Interviewer: The target is a helix-turn-helix protein from Jatrophihabitans sp. GAS493, possibly a single domain of it: MTTMTESPTVDLDQAAAICGVSKATIRKWVQRQHIRRLPGGRYDVHELLHWIDTRDPDALFARAGIAMRDRP

The starting binder is a nanobody, numbered sequentially along its chain: QVQLVESGGGSVQAGGSLRLSCAASGSPIGIVVMGWFRQAPGKEREGVAALITFSGRTYYADSVKGRFTVSLDNAKNTVYLQMNSLKPEDTALYYCAALVLDSDSSGNLYMKDYWGQGTQVTVSA

Here is the predicted structure of the unmutated complex.
């Protein structure tokens, strides 16, 4: 699969910002094993994006402005 | 900063084909989504086609399915739009867009959308 360069890690605040959710939601995703909390309270960006795409296939496209014009 | 440069626009007769290119430049951490929008005079901009770079999943507007194909050349950071069976109603200014993961001078990561200046496609009857 063609991807970004090596996936960076981010802290909890950045993870929440990138995903567009609360820090509590990030913690819930860890609790439910959808994503991992790495040493030092870090989160893998590729894993976060993959989870966002898995839970809502339209989310990343909508963030890029795709399909928002089709919503009544 | 990321810059997107479209090329490949032009005029063709109905039934013809064109291939648009969009090259991304700069040194971002990565590009997450790349895609194409279009805007005809007097109309709102609409999404045409896009793909998620890390999974290869694609999106197409209903009006272009089966006629247009979006693809990515990762080595060149370039997305293409192959437009076949063109119709007069495809006439529009076509924009490349990208959702980019980047870092600021302090090392903080963020995601931001970038837009090209557009390339004109004109399809005559």
């Amino acid at each position: 699969m063609t991807t970004m360069t090596e996936s960076p890690t981010v802290d909890l605040d950045q993870a929440a910002a990138i995903c567009g959710v609360s820090k509590a939601t990030i913690r819930k995703w860890v609790q439910r094993q959808h994503i991992r909390r790495l040493p030092g309270g870090r989160y893998d960006v590729h894993e976060l994006l993959h989870w966002i795409d898995t839970r809502d296939p339209d989310a990343l496209f909508a963030r890029a402005g795709i399909a928002m014009r089709d919503r009544p | 900063q990321v810059q997107l440069v479209e090329s490949g626009g032009g005029s063709v007769q109905a039934g013809g084909s064109l291939r648009l290119s969009c090259a991304a430049s700069g040194s971002p951490i990565g590009i997450v989504v790349m895609g194409w929008f279009r805007q005809a005079p007097g109309k709102e901009r609409e999404g045409v086609a896009a793909l998620i770079t890390f999974s290869g999943r694609t999106y197409y507007a209903d009006s272009v399915k089966g006629r247009f194909t979006v693809s990515l050349d990762n080595a060149k950071n370039t997305v293409y739009l192959q437009m076949n069976s063109l119709k007069p109603e495809d006439t529009a200014l076509y924009y490349c867009a990208a959702l980019v993961l980047d870092s600021d001078s302090s090392g903080n990561l963020y995601m931001k959308d970038y837009w090209g200046q557009g390339t004109q496609v004109t399809v005559s009857a």

Where does it sit?

Designer: On a largely helical surface, where the target's L49, L60, F61, A64 and I66 offer hydrophobic contact, with charged D53 and R63 nearby. All three CDR loops take part, along with some framework. The structures and outcomes here all come from computer predictions of the interface, not from measurements. Each mutant is compared with the parent, the best design so far.

Interviewer: What happens with T53I and R57E in CDR2?

Designer: Predicted binding is reduced. Binder R57 forms a salt bridge with target D53 and a hydrogen bond to the backbone of target P57. Glutamate gives up both and puts negative charge beside D53. The new isoleucine reaches target M4, and the pose shifts. Repulsion is a plausible cause, though the mutations aren't separated.

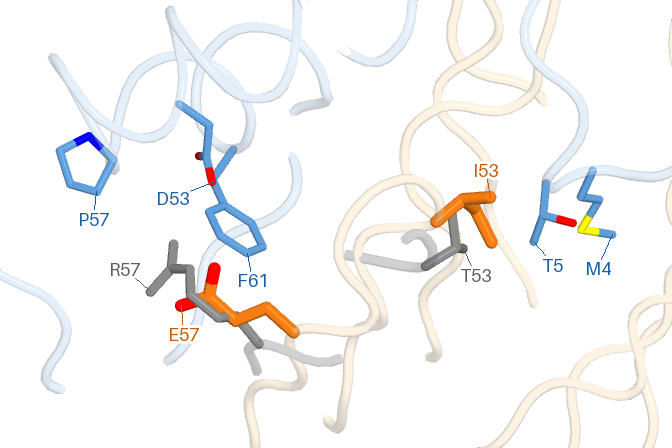
R57E and T53I near target M4, D53 and P57, with old side chains gray, new ones orange and target residues blue. The close-ups each come from a single predicted structure, whose polar contacts are dashed; the text counts only contacts that most of the models share.

Interviewer: And V33Y, in CDR1?

Designer: It is predicted to weaken binding. Valine nestles against target L60, F61 and A64, whereas tyrosine keeps only F61. The pose moves, and other binder residues lose contact with target G65 and I66. The ring is probably too large for this spot.

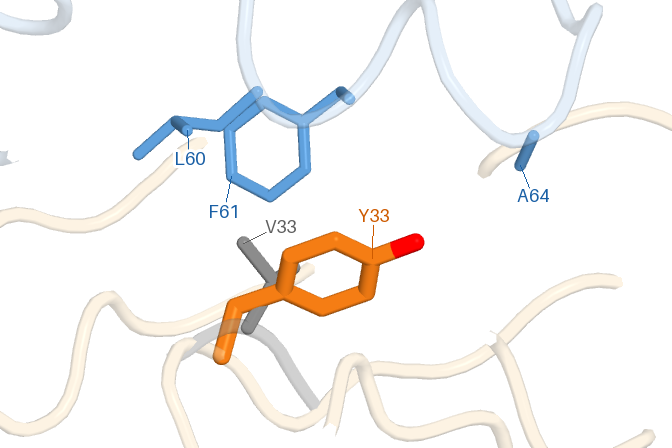
V33Y with target L60, F61 and A64.

Interviewer: What about G107A in CDR3?

Designer: Predicted binding is essentially unchanged. The backbone there gains a hydrogen bond to target Q14, and binder M111 reaches target R63, but binder L109 leaves target P8. The parent keeps glycine.

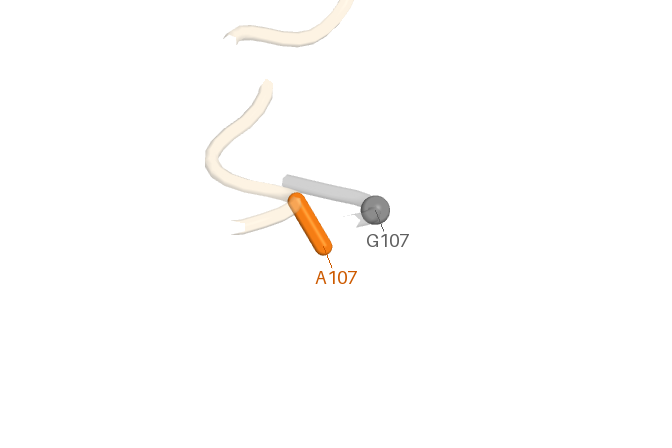
G107A, with no target residue close enough to be drawn.

Interviewer: How does Y59T in CDR2 fare?

Designer: About level with the parent in predicted binding. Threonine keeps target F61 and trades I66 for M68 and R71, while binder R57 ends up near the like-charged R71. The ring seems dispensable, but tyrosine stays.

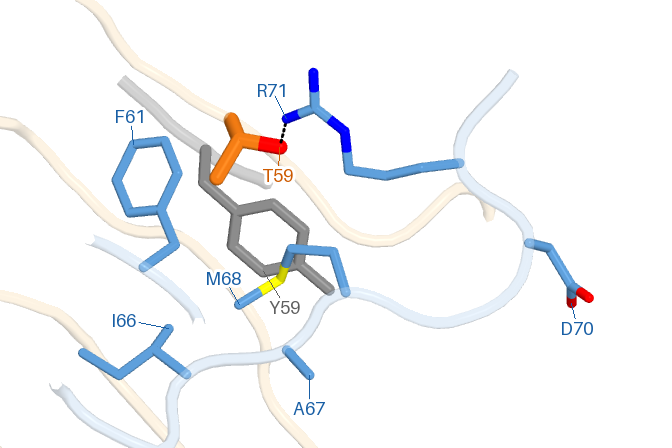
Y59T among target F61, I66, M68 and R71.

Interviewer: And S55G, in the same loop?

Designer: Again, predicted binding hardly changes. Serine only grazes target D53 and glycine makes no lasting contact, so there seems little to lose. The mutation isn't kept.

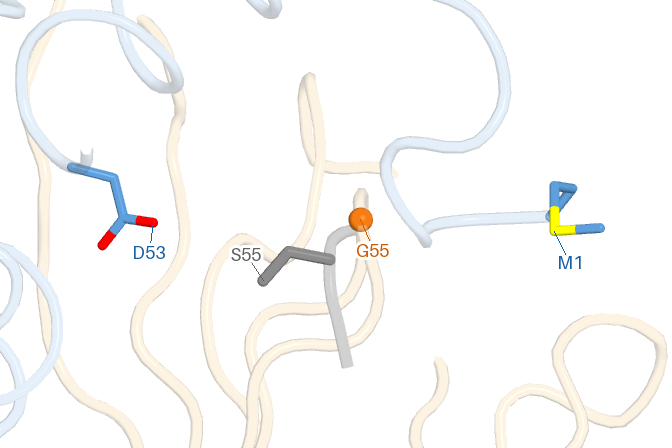
S55G with target M1 and D53.

Interviewer: What does G30L do in CDR1?

Designer: Predicted binding is improved, and this mutant becomes the parent. Glycine only brushes target M4, while leucine reaches lightly toward V45, H46 and L49. Binder V32 also gains target L60, although binder L109 loses P8. The added hydrophobic bulk may help seat the loop, but such light contacts explain the gain only partly.

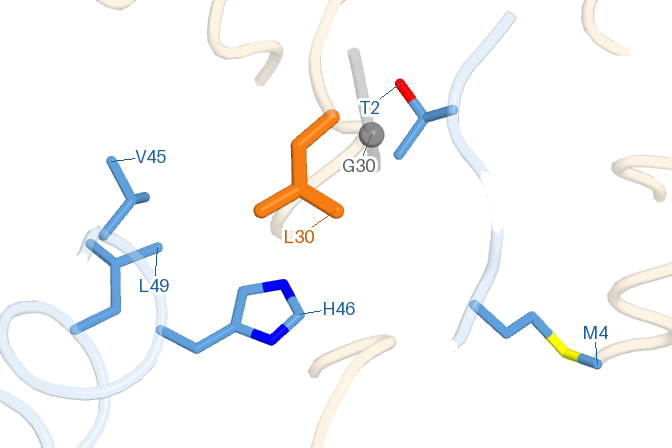
G30L near target M4, V45, H46 and L49.

Interviewer: Suppose R57Y in CDR2 is combined with L109I in CDR3.

Designer: That pair is predicted to weaken binding. Tyrosine only skims target P57 and F61, with neither the arginine's salt bridge nor its backbone hydrogen bond. Isoleucine at 109 keeps target V10 and Q14 but loses I18. Either loss could matter.

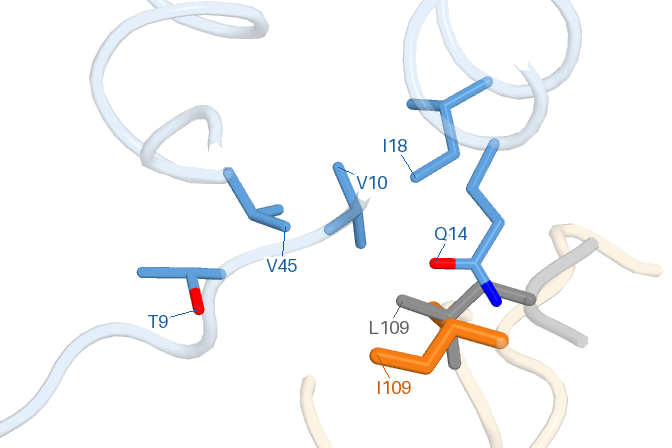
L109I with target V10, Q14 and I18.

Interviewer: How about I52L in CDR2 with S103P in CDR3?

Designer: Together they are predicted to strengthen binding, and both carry forward. Leucine retains target L60 and F61 and adds D53 as the pose shifts. Position 103 has no steady target contact before or after. Leucine's branching may fit better, or proline may stiffen CDR3; the mutant can't tell us which.

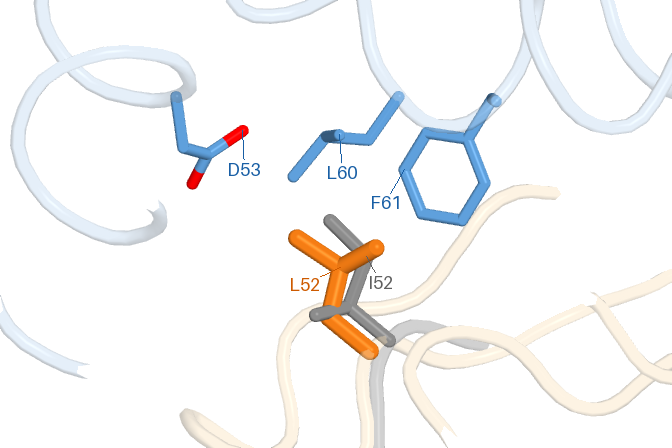
I52L with target D53, L60 and F61.

Interviewer: What if L52I restores the isoleucine, alongside L99R in CDR3?

Designer: Predicted binding is reduced. Position 52 loses target D53. Binder L99 lies against target R63 and A64, and arginine gives up A64 while bringing its positive charge close to R63. The pose shifts, and binder V33 and F37 lose target A64 and G65, respectively. Repulsion may add to any cost of the reversal.

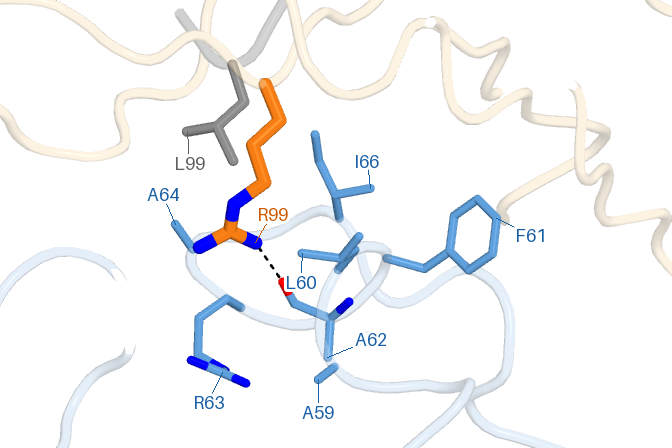
L99R near target L60, R63 and A64.

Interviewer: And R57N in CDR2 with L101Y in CDR3?

Designer: Here predicted binding is greatly reduced. Asparagine hydrogen-bonds to target D53, but it is neutral and shorter than arginine, and the salt bridge and target P57 contacts disappear. Binder L101 touches target I18 and V45, whereas tyrosine keeps only I18. Both changes may contribute.

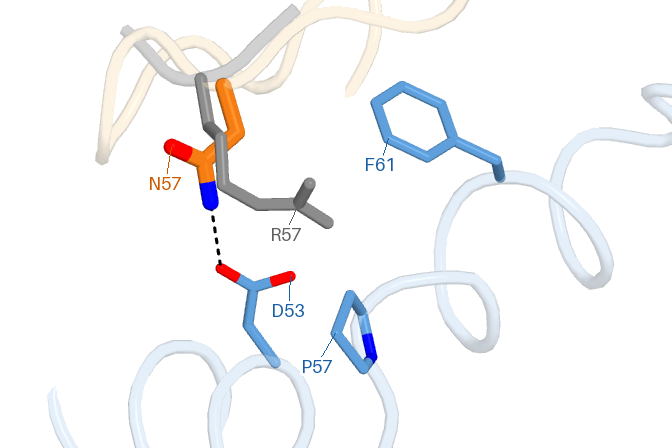
R57N with target D53, P57 and F61.

Interviewer: What comes of L109P and D113N, both in CDR3?

Designer: Predicted binding is improved, making this the new parent. Leucine at 109 by now only grazes target V10 and Q14. Proline rests against Q14, and binder N108 gains a hydrogen bond to it. At 113, aspartate has only glancing contact, while asparagine hydrogen-bonds to the backbone of target R63. An amide can donate to a backbone carbonyl, as a carboxylate cannot, which may help, though the credit belongs to the pair.

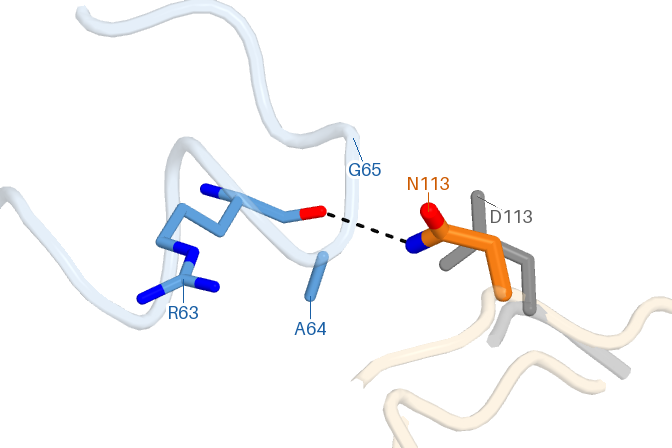
D113N with target R63, A64 and G65.

Interviewer: Does F54I in CDR2 make a difference?

Designer: Predicted binding is about the same. Phenylalanine spans target H46, L49, H50 and L60. Isoleucine keeps L49 and H50, and binder V32 picks up L60, perhaps compensating. The parent retains phenylalanine.

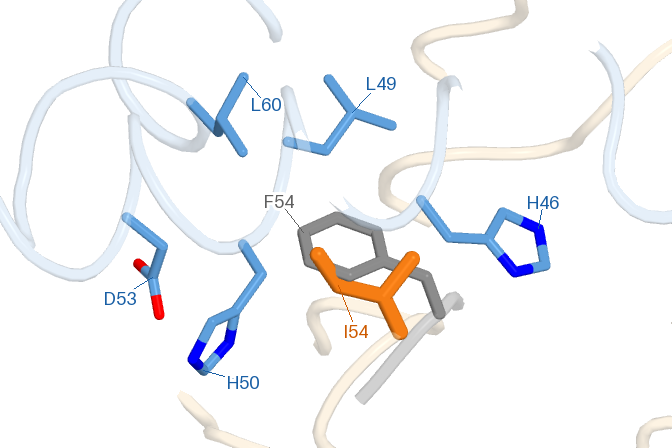
F54I with target H46, L49, H50 and L60.

Interviewer: And L99I in CDR3?

Designer: It is predicted to weaken binding. Both side chains meet target R63 and A64, so the contacts don't explain it. Branching closer to the backbone may suit this position less well.

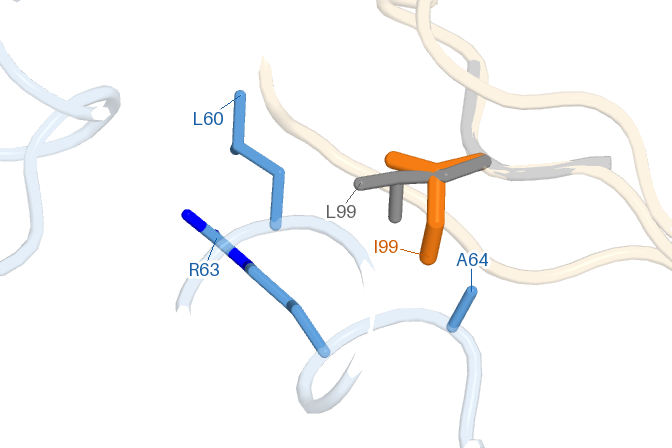
L99I with target L60, R63 and A64.

Interviewer: What about L51H in CDR2?

Designer: Predicted binding is effectively unchanged. Both residues make only marginal contact with target F61, so this side chain probably contributes little to the interface. Leucine stays.

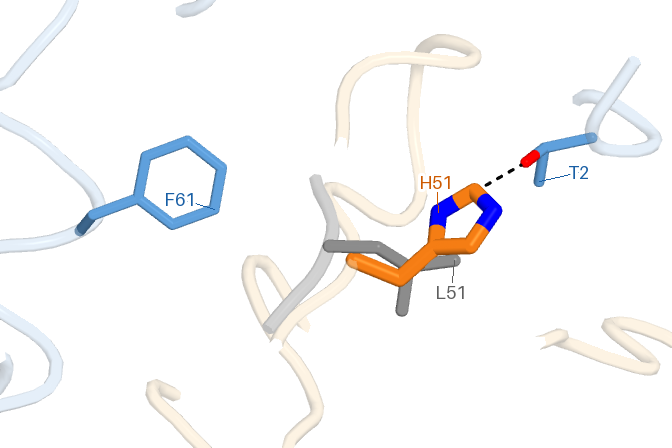
L51H with target T2 and F61.

Interviewer: How do L52N in CDR2 and N113I in CDR3 fare?

Designer: They are predicted to weaken binding sharply. Polar asparagine at 52 stays by target F61 but loses D53. Isoleucine at 113 touches target A64, but its side chain cannot hydrogen-bond, and the link to target R63 goes. Binder R57 also loses its bond to the target's P57 backbone, so the damage may be spread over both loops.

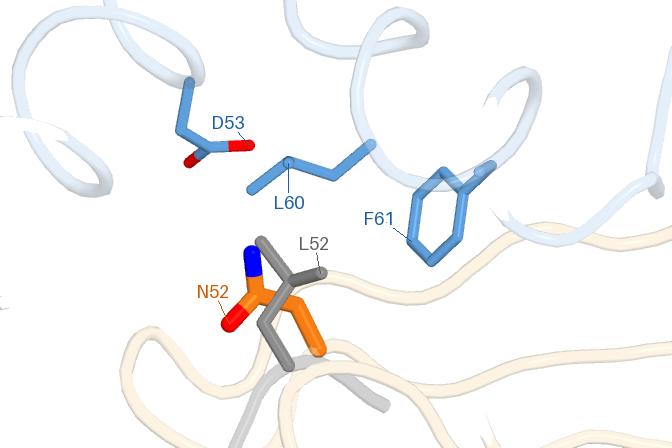
L52N with target D53, L60 and F61.

Interviewer: And L30F in CDR1 with M111A in CDR3?

Designer: Predicted binding is reduced. Phenylalanine extends leucine's contact with target H46 to P8, V45 and L49, but alanine scarcely reaches target R63, which methionine lies against. Binder I29, L52 and N108 also lose their links to target P8, D53 and Q14, respectively. Broader contact in one place doesn't ensure a better interface overall.

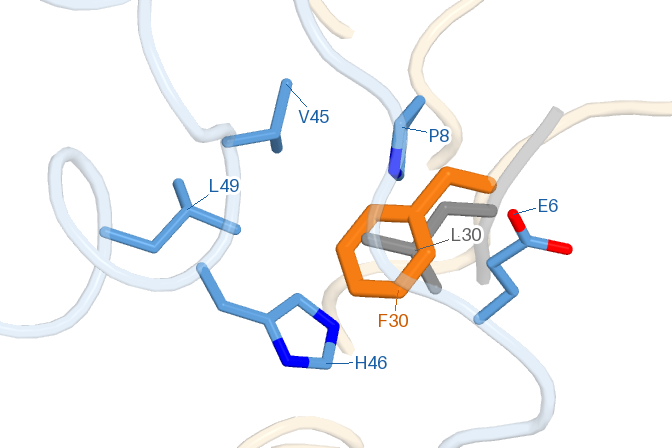
L30F with target P8, V45, H46 and L49.

Interviewer: What happens with V32F in CDR1 and F54W in CDR2?

Designer: Predicted binding is much reduced. Phenylalanine at 32 keeps target L49 and adds V45, but tryptophan at 54 loses target H46 and H50, retaining L49 and L60. Enlarging both side chains around L49 may crowd that helix.

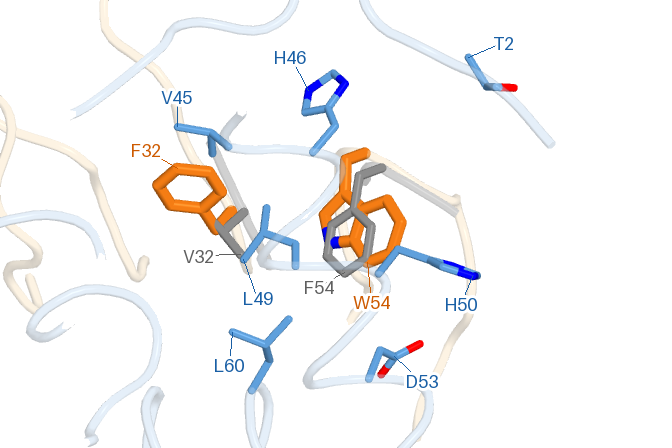
F54W and V32F with target V45, H46, L49, H50 and L60.

Interviewer: And V33K in CDR1 together with L52I in CDR2?

Designer: The combination is predicted to weaken binding greatly. Lysine hydrogen-bonds to the backbones of target L60 and F61 but loses A64, and position 52 trades target D53 for L60. The pose shifts, breaking contacts with target G65 and I66 and binder N113's hydrogen bond. As with tyrosine, a larger residue at 33 seems to displace the binder, though the reversal at 52 may contribute.

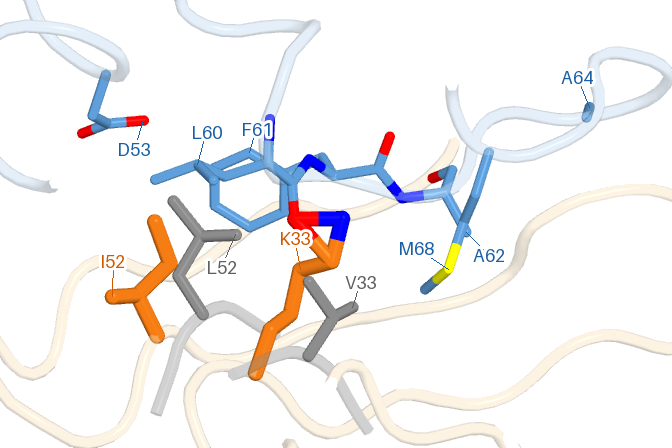
V33K and L52I with target D53, L60, F61 and A64.

Interviewer: Which design comes out best overall?

Designer: The one carrying G30L, I52L, S103P, L109P and D113N. Its predicted binding is greatly improved over the start, and its interface is modelled with confidence. Its sequence is: QVQLVESGGGSVQAGGSLRLSCAASGSPILIVVMGWFRQAPGKEREGVAALLTFSGRTYYADSVKGRFTVSLDNAKNTVYLQMNSLKPEDTALYYCAALVLDPDSSGNPYMKNYWGQGTQVTVSA

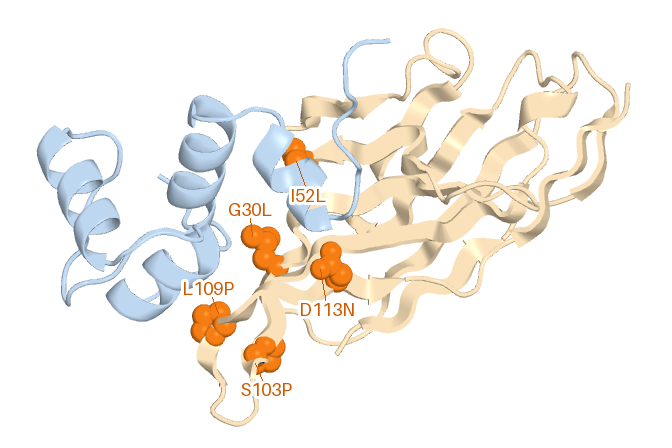
The final complex, with the target pale blue, the binder pale orange and side chains that differ from the start as orange spheres.

Interviewer: So what does this target want from a binder?

Designer: The predictions favor a closely fitted hydrophobic center. That means compact V33 against target L60, F61 and A64, L99 against target R63 and A64, and framework F37 against target G65 and I66. Binder L30, V32 and F54 cover the target helix bearing H46 and L49, with isoleucine also tolerated at 54. Binder L52, L101 and M111 extend the contact, though their individual worth isn't isolated.

Around that center, the favored design has R57 pairing with target D53, N113 bonding to the target's R63 backbone, and N108 and P109 meeting target Q14. Every mutant replacing R57 is predicted to bind less well, although each carries another mutation. Binder positions 51, 55, 59 and 107 tolerate the substitutions tried.

The predictions argue against bulk at 33 and isoleucine at 99. From paired mutations, they also caution against enlarging 32 and 54 together, and against placing like charges beside target D53 or R63.